Student: The target is a heavy-metal-associated domain-containing protein from a Candidatus Woesearchaeota archaeon, possibly just one domain of it: MTTTTTINVQGMHCQSCEALLTDVLCELPGVKAAKVSLKAKAAQVEFDASEVSEKTLRAAIEAEGYTTN

The starting binder is a 114-residue nanobody, numbered sequentially along its chain: DVQLQESGGGLVQAGGSLRLSCAASGSIDNAHIIGWWRQAPGKEREFVARIRDGDDIALADSVKGRFTISIDSAENTLALQMNRLKPEDTAVYYCFAIDRNVYWGQGTQVTVSS

Structure prediction before any mutation:
Amino acid sequence: MTTTTTINVQGMHCQSCEALLTDVLCELPGVKAAKVSLKAKAAQVEFDASEVSEKTLRAAIEAEGYTTN
Amino acid sequence: DVQLQESGGGLVQAGGSLRLSCAASGSIDNAHIIGWWRQAPGKEREFVARIRDGDDIALADSVKGRFTISIDSAENTLALQMNRLKPEDTAVYYCFAIDRNVYWGQGTQVTVSS
């Protein structure tokens, strides 16, 4: 079952941050797509909830040095 | 299923060094992201350092130039070499690994006295 969530992300300041975080999220098993927006200060992630959880998505974002809420 | 176990924490004077180790039950080389967070009392956890895909290293600006992160594939351990420690580095340090799930260890206390 595919689920979509929007996670608020603080600390992104440049367009290269969007691309890096998109790559990081898409590498995770179970993630189908990710759209990271500096303007929206958010990541929209489509994922298979049986393979990966939102907790894991948030941890990956935080592992890049950003804050989620 | 990955289990992580930290070691090497302790009490050290400012300016000193500590080396933290993280032993993993699964292959550490296969984790998409592996690294260290820290959490001081009353504060949110803070990113310290991580390795992505085995070779892409990032460190927090606050520790850059002082801390070094590495993987020992033969020992299946992640290490954090912490030099020139400051009282601000006082925290519980957690090893983490991220692939399908996020895994944390139990944490090891690092206390830096002035």

Where do they meet?

Tutor: Every structure and outcome here is a computer prediction of binding, with nothing measured. The target offers a helical face that includes V24, E27, K55, T56, A59, A60, E62, A63 and E64, bordered by loop residues such as L28, P29 and G65. The nanobody's R45, R50 and R52 form salt bridges with E62, E64 and E27 respectively, while its I33, F47, F96, I98 and V102 lie against the alanines. The best design so far serves as the template for each new one.

Student: What happens with D53E in CDR2 and I98L in CDR3?

Tutor: The design scores below the template. Binder D53 sits near the like-charged target E27, and glutamate keeps that charge. I98 rests on target A59, and leucine branches differently. The model cannot place this variant reliably, so either substitution could be responsible.

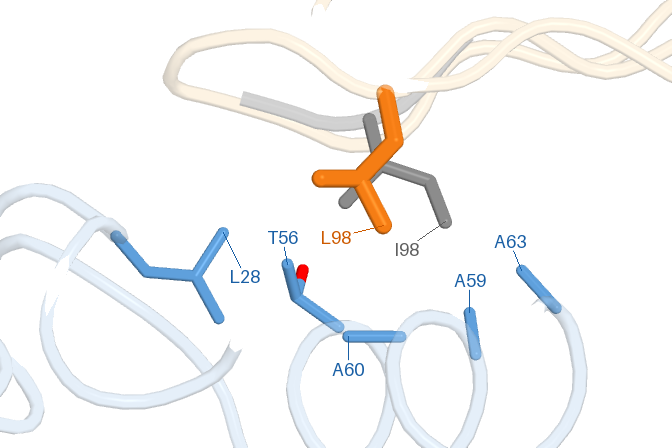
I98L beside target T56, A59 and A60, with the old side chain gray, the new one orange and target residues blue. The close-ups each come from a single predicted structure, whose polar contacts are dashed; the description keeps to bonds found in a majority of the models.

Student: And R100L with N101Q, both in CDR3?

Tutor: That pair is less likely to bind, by the model. In the template, R100 leans on target P29 and makes a backbone hydrogen bond to T56, which N101 only grazes. No dependable pose shows what replaces these contacts.

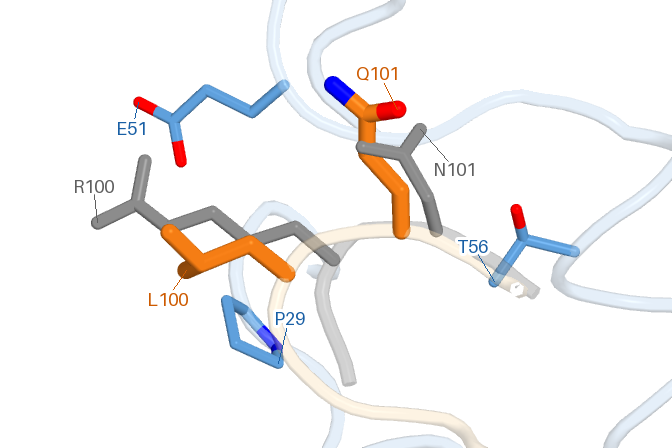
R100L and N101Q near target P29, E51 and T56.

Student: Suppose N101Q comes with R50F, in CDR2?

Tutor: This is expected to reduce affinity. Phenylalanine cannot form R50's salt bridge with target E64, a plausible cause, although the pose is uncertain and N101Q may contribute.

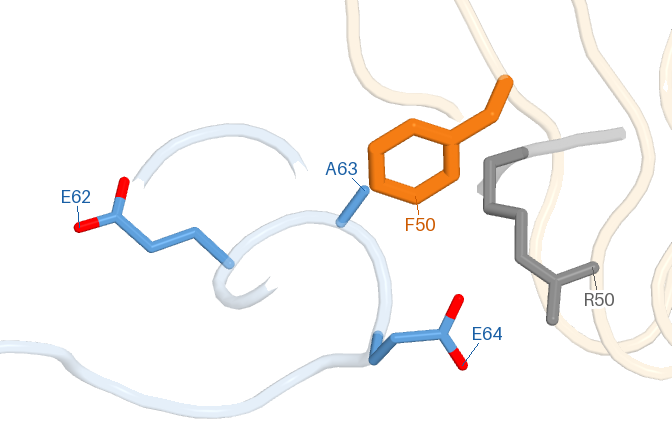
R50F near target E62, A63 and E64.

Student: What about R100K alone?

Tutor: It scores level with the template and is not kept. Lysine preserves both the packing on target P29 and the backbone bond to T56, so neither appears to require arginine.

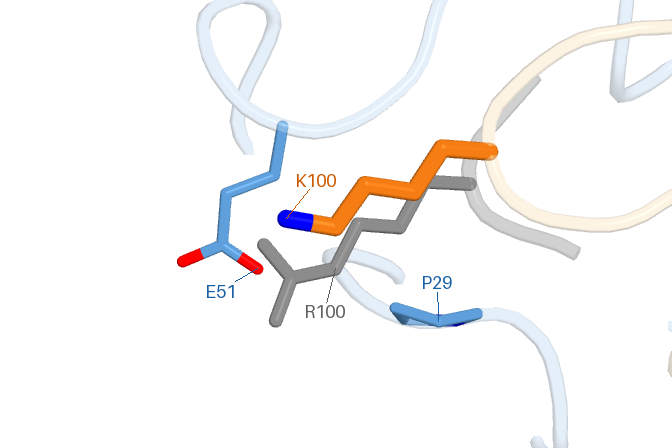
R100K beside target P29 and E51.

Student: How do F96L and D99T fare in CDR3?

Tutor: By the model, binding becomes less likely. F96 covers target A63, while D99 only brushes L28, P29 and T56. A smaller leucine might cover the alanine less well, but with two substitutions and no settled pose, that is a guess.

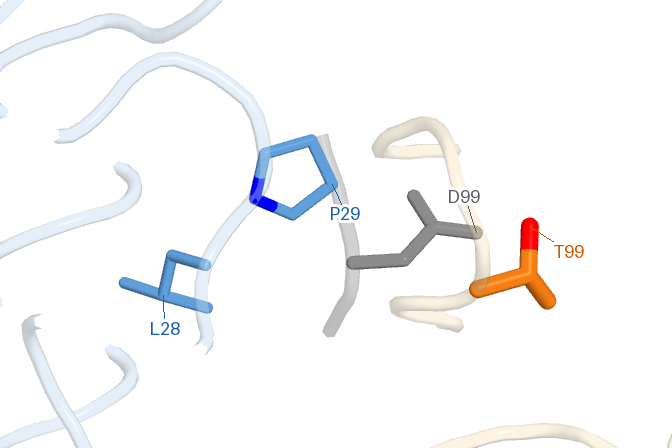
D99T near target L28 and P29.

Student: And D99M by itself?

Tutor: It scores below the template, and the model finds no convincing placement. Aspartate's light contacts with the target do not explain this. Perhaps a short polar residue suits the shape of the CDR3 loop better than a long hydrophobic one.

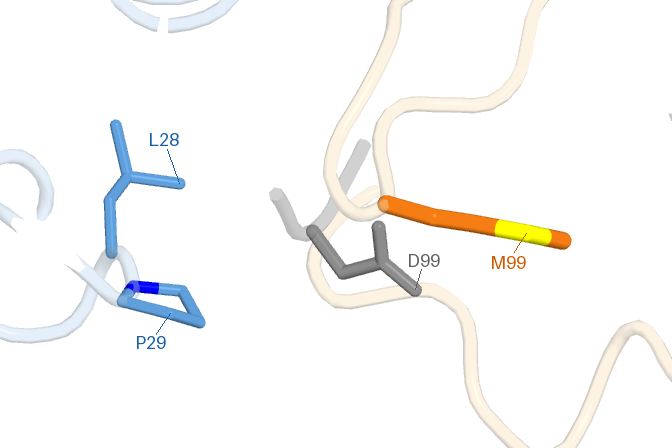
D99M near target L28 and P29.

Student: What does H32Q do in CDR1?

Tutor: Predicted affinity is essentially unchanged, so the template stays. Histidine lies against target P29, whereas glutamine hydrogen-bonds to the backbone of E27. It looks like an even trade.

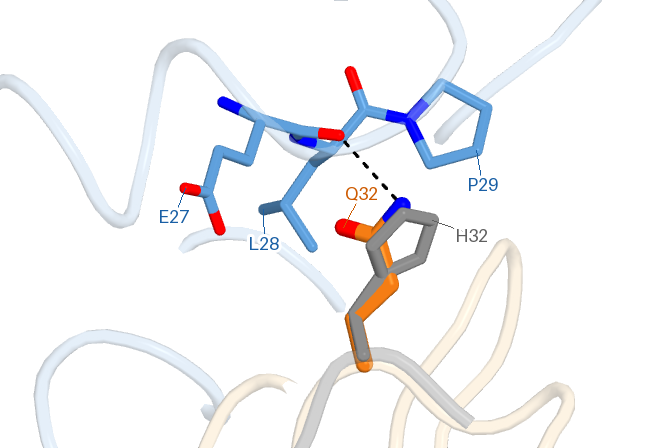
H32Q beside target E27, L28 and P29.

Student: What about A58K in CDR2?

Tutor: It is expected to enhance affinity, and becomes the template. The binder's alanine makes no lasting contact. Lysine reaches target E64, packs along it, hydrogen-bonds to its backbone and forms a salt bridge. A long, positive side chain seems well matched to this glutamate, which R50 also engages.

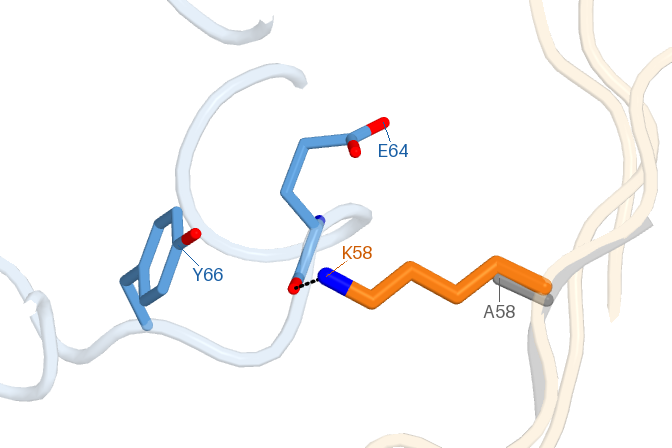
A58K near target E64 and Y66.

Student: Then I33L in CDR1 together with K58S?

Tutor: The design scores below the new template. Leucine rests on target A60 just as isoleucine does, but serine loses the hold on E64. That loss is the likelier cause, given the gain from lysine, though I33L is not tested separately.

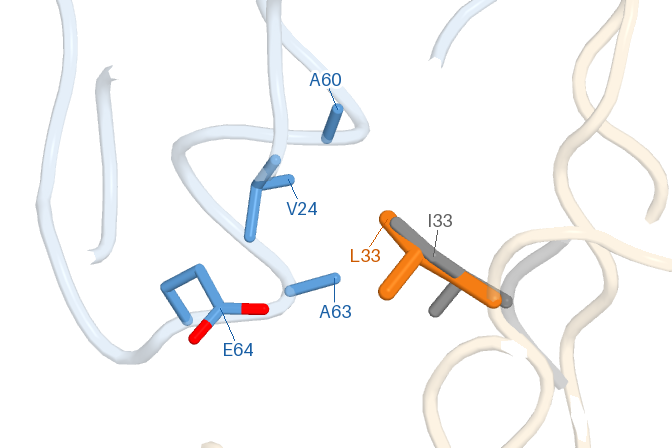
I33L near target V24, A60, A63 and E64.

Student: And R50S with I98G?

Tutor: Together they are far less likely to bind, by the model, which settles on no clear pose. Serine gives up the salt bridge to target E64, and glycine removes the side chain that covers A59. Both losses could matter.

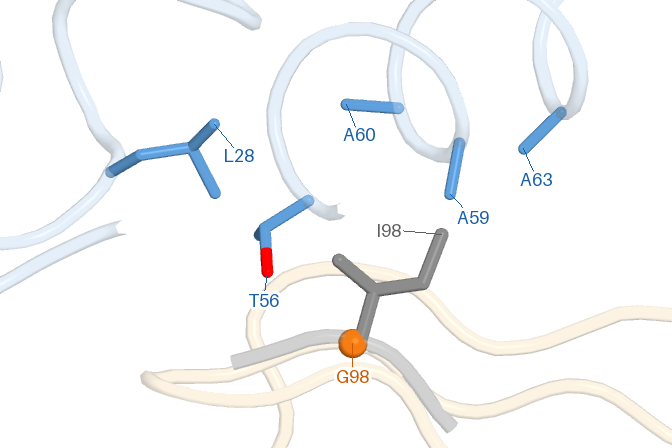
I98G near target T56, A59 and A60.

Student: How about H32N with R100S?

Tutor: This design scores above the template and replaces it. N32 exchanges histidine's contact with target P29 for a hydrogen bond to the E27 backbone and packing on L28. S100 keeps the P29 contact and the backbone bond to T56, while dropping the contacts that R100 makes with target E51 in the outgoing template. Small polar residues seem to fit beside this target loop, but neither substitution can take the credit alone.

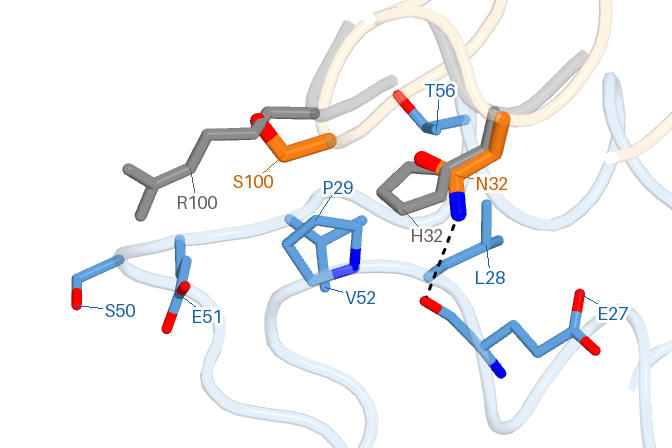
R100S and H32N near target E27, L28, P29, E51 and T56.

Student: What comes of D53N and D99S?

Tutor: The score hardly moves, and the pair is not retained. Asparagine replaces a like-charge encounter with target E27 by a hydrogen bond, and S99 touches the target as lightly as aspartate does. Binder I98 also picks up target A60, and binder W104 meets K55. These extra contacts bring no predicted gain.

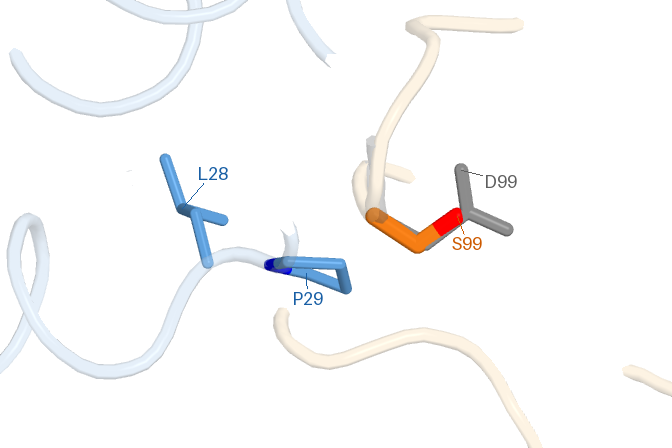
D99S beside target L28 and P29.

Student: What about R50Y on its own?

Tutor: It is expected to reduce affinity sharply, leaving no trustworthy pose. Tyrosine can donate a hydrogen bond but lacks the charge for a salt bridge with target E64. Since the designs with phenylalanine and serine here also fall, that charge pair probably anchors the interface.

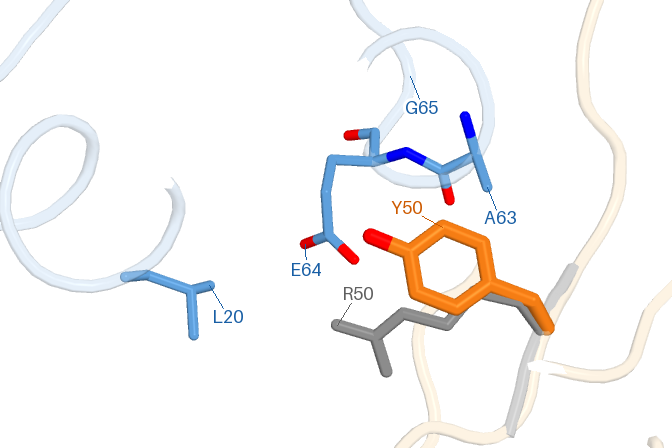
R50Y, laid onto the template's pose, near target L20, A63, E64 and G65.

Student: And D99S alone?

Tutor: It scores about the same as the template, which stays. Serine still skims target L28, P29 and T56, and binder I98 again gains A60. Position 99 apparently does not need its negative charge, at least when the replacement is small and polar.

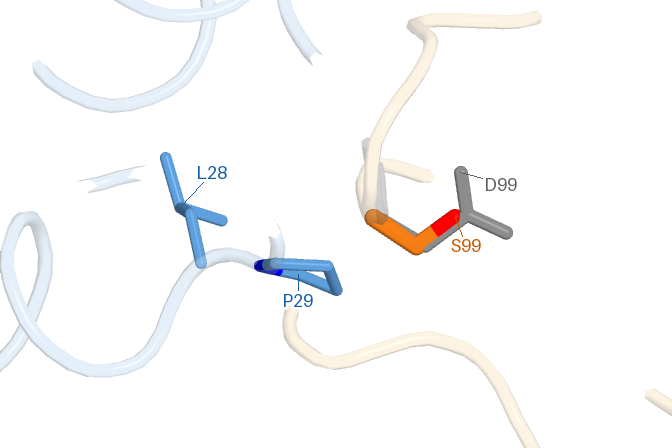
D99S near target L28 and P29.

Student: What do R52K and K58H do in CDR2?

Tutor: They score far below the template, with no reliable docking. R52 lies on target V24 and pairs with E27, and lysine keeps the charge without arginine's broad, flat tip. Histidine is shorter than K58 and mostly neutral, so it may lose target E64. Their separate effects are unknown.

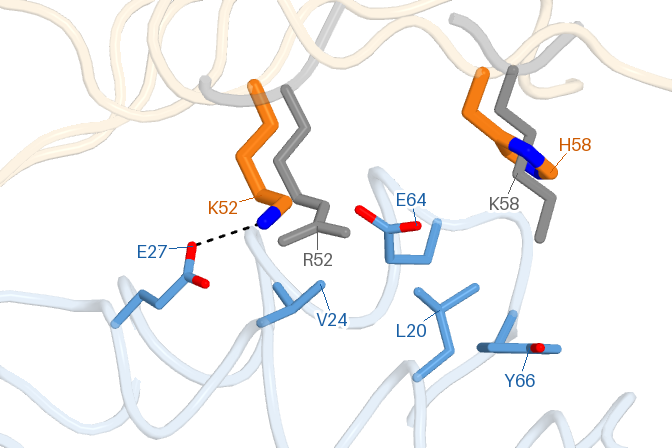
R52K and K58H near target V24, E27 and E64.

Student: And F96Y with S100L?

Tutor: The model makes binding much less likely and leaves the pose unresolved. Tyrosine adds a hydroxyl to the ring that covers target A63, and leucine puts a branched hydrophobic group by P29. Both designs with L100 fall, though each has another substitution. Size alone seems an unlikely reason, since arginine and lysine fit there.

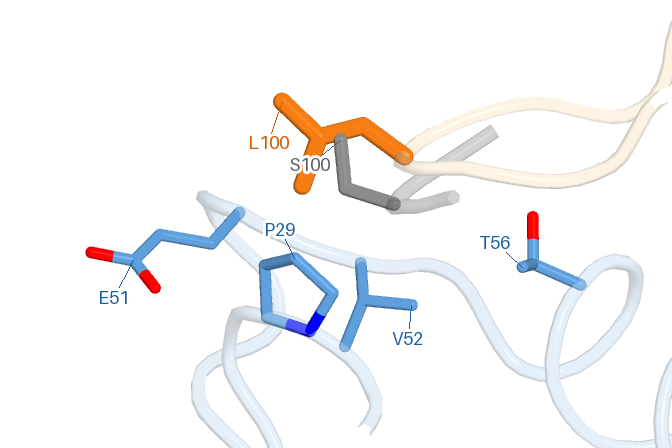
S100L near target P29, E51, V52 and T56.

Student: How does A31F in CDR1 fare with D53N?

Tutor: The pair is expected to enhance affinity, and is carried forward. N53 hydrogen-bonds to target E27, removing the like-charge pairing. Yet D53N brings no gain alongside D99S, so F31 may matter too. Neither alanine nor phenylalanine at 31 touches the target consistently, so the contacts do not fully explain the result.

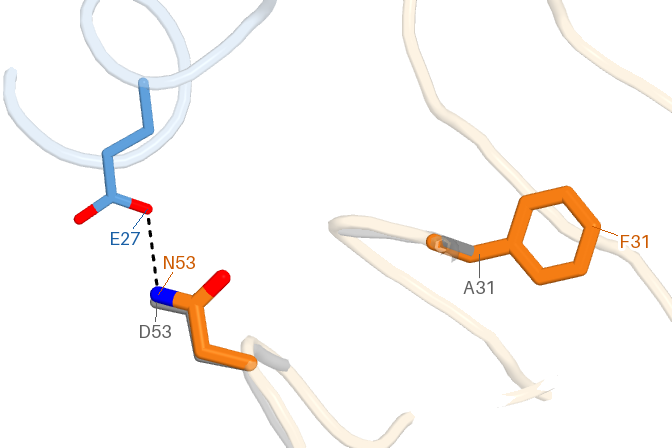
D53N and A31F, with target E27.

Student: What about R52P with D99W?

Tutor: That design scores far below the template and has no credible pose. Proline forfeits R52's contacts with target V24 and E27 and constrains the backbone. Tryptophan brings bulk to a position where even methionine scores lower. Either could account for the drop.

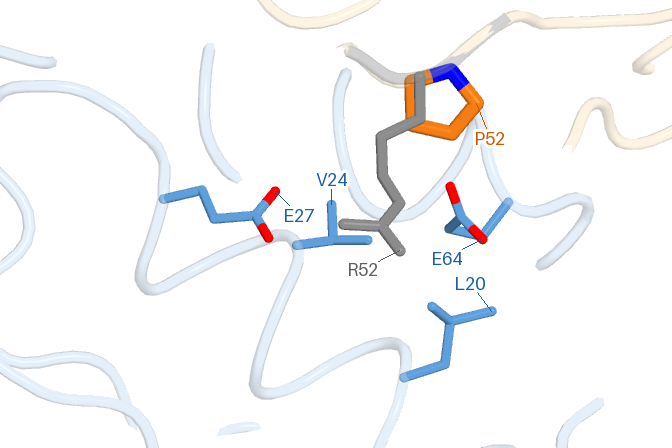
R52P, laid onto the template's pose, near target L20, V24, E27 and E64.

Student: Which design comes out best overall?

Tutor: The one carrying A31F, H32N, D53N, A58K and R100S. It scores far above the start, and its predicted interface is moderately confident: DVQLQESGGGLVQAGGSLRLSCAASGSIDNFNIIGWWRQAPGKEREFVARIRNGDDIKLADSVKGRFTISIDSAENTLALQMNRLKPEDTAVYYCFAIDSNVYWGQGTQVTVSS

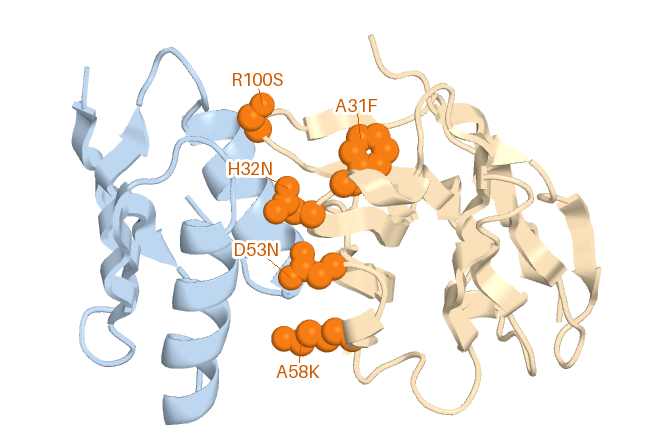
The whole final complex, with the target pale blue, the binder pale orange and side chains that differ from the start as orange spheres.

Student: So what does this target want from a binder?

Tutor: The predictions favor positive side chains facing its glutamates: R50 and K58 at E64, R52 at E27 and R45 at E62. Single substitutions support R50 and K58 most directly, although in the final model K58 holds E64 by packing and a backbone hydrogen bond, without its earlier salt bridge.

The target's A59, A60 and A63 are covered by the binder's hydrophobic I33, W37, F47, F96, I98 and V102. Like R45, these are supported by the modelled contacts, with no substitution testing any of them alone. Around target E27, L28, P29 and T56, the favored design uses small, neutral polar residues: N32, N53 and S100. It also carries F31, whose role is unexplained.

The predictions argue against losing arginine at 50 or placing a large hydrophobic residue at 99. More tentatively, because these substitutions come in pairs, they disfavor replacing R52, shortening K58, altering F96 or I98, and putting leucine at 100.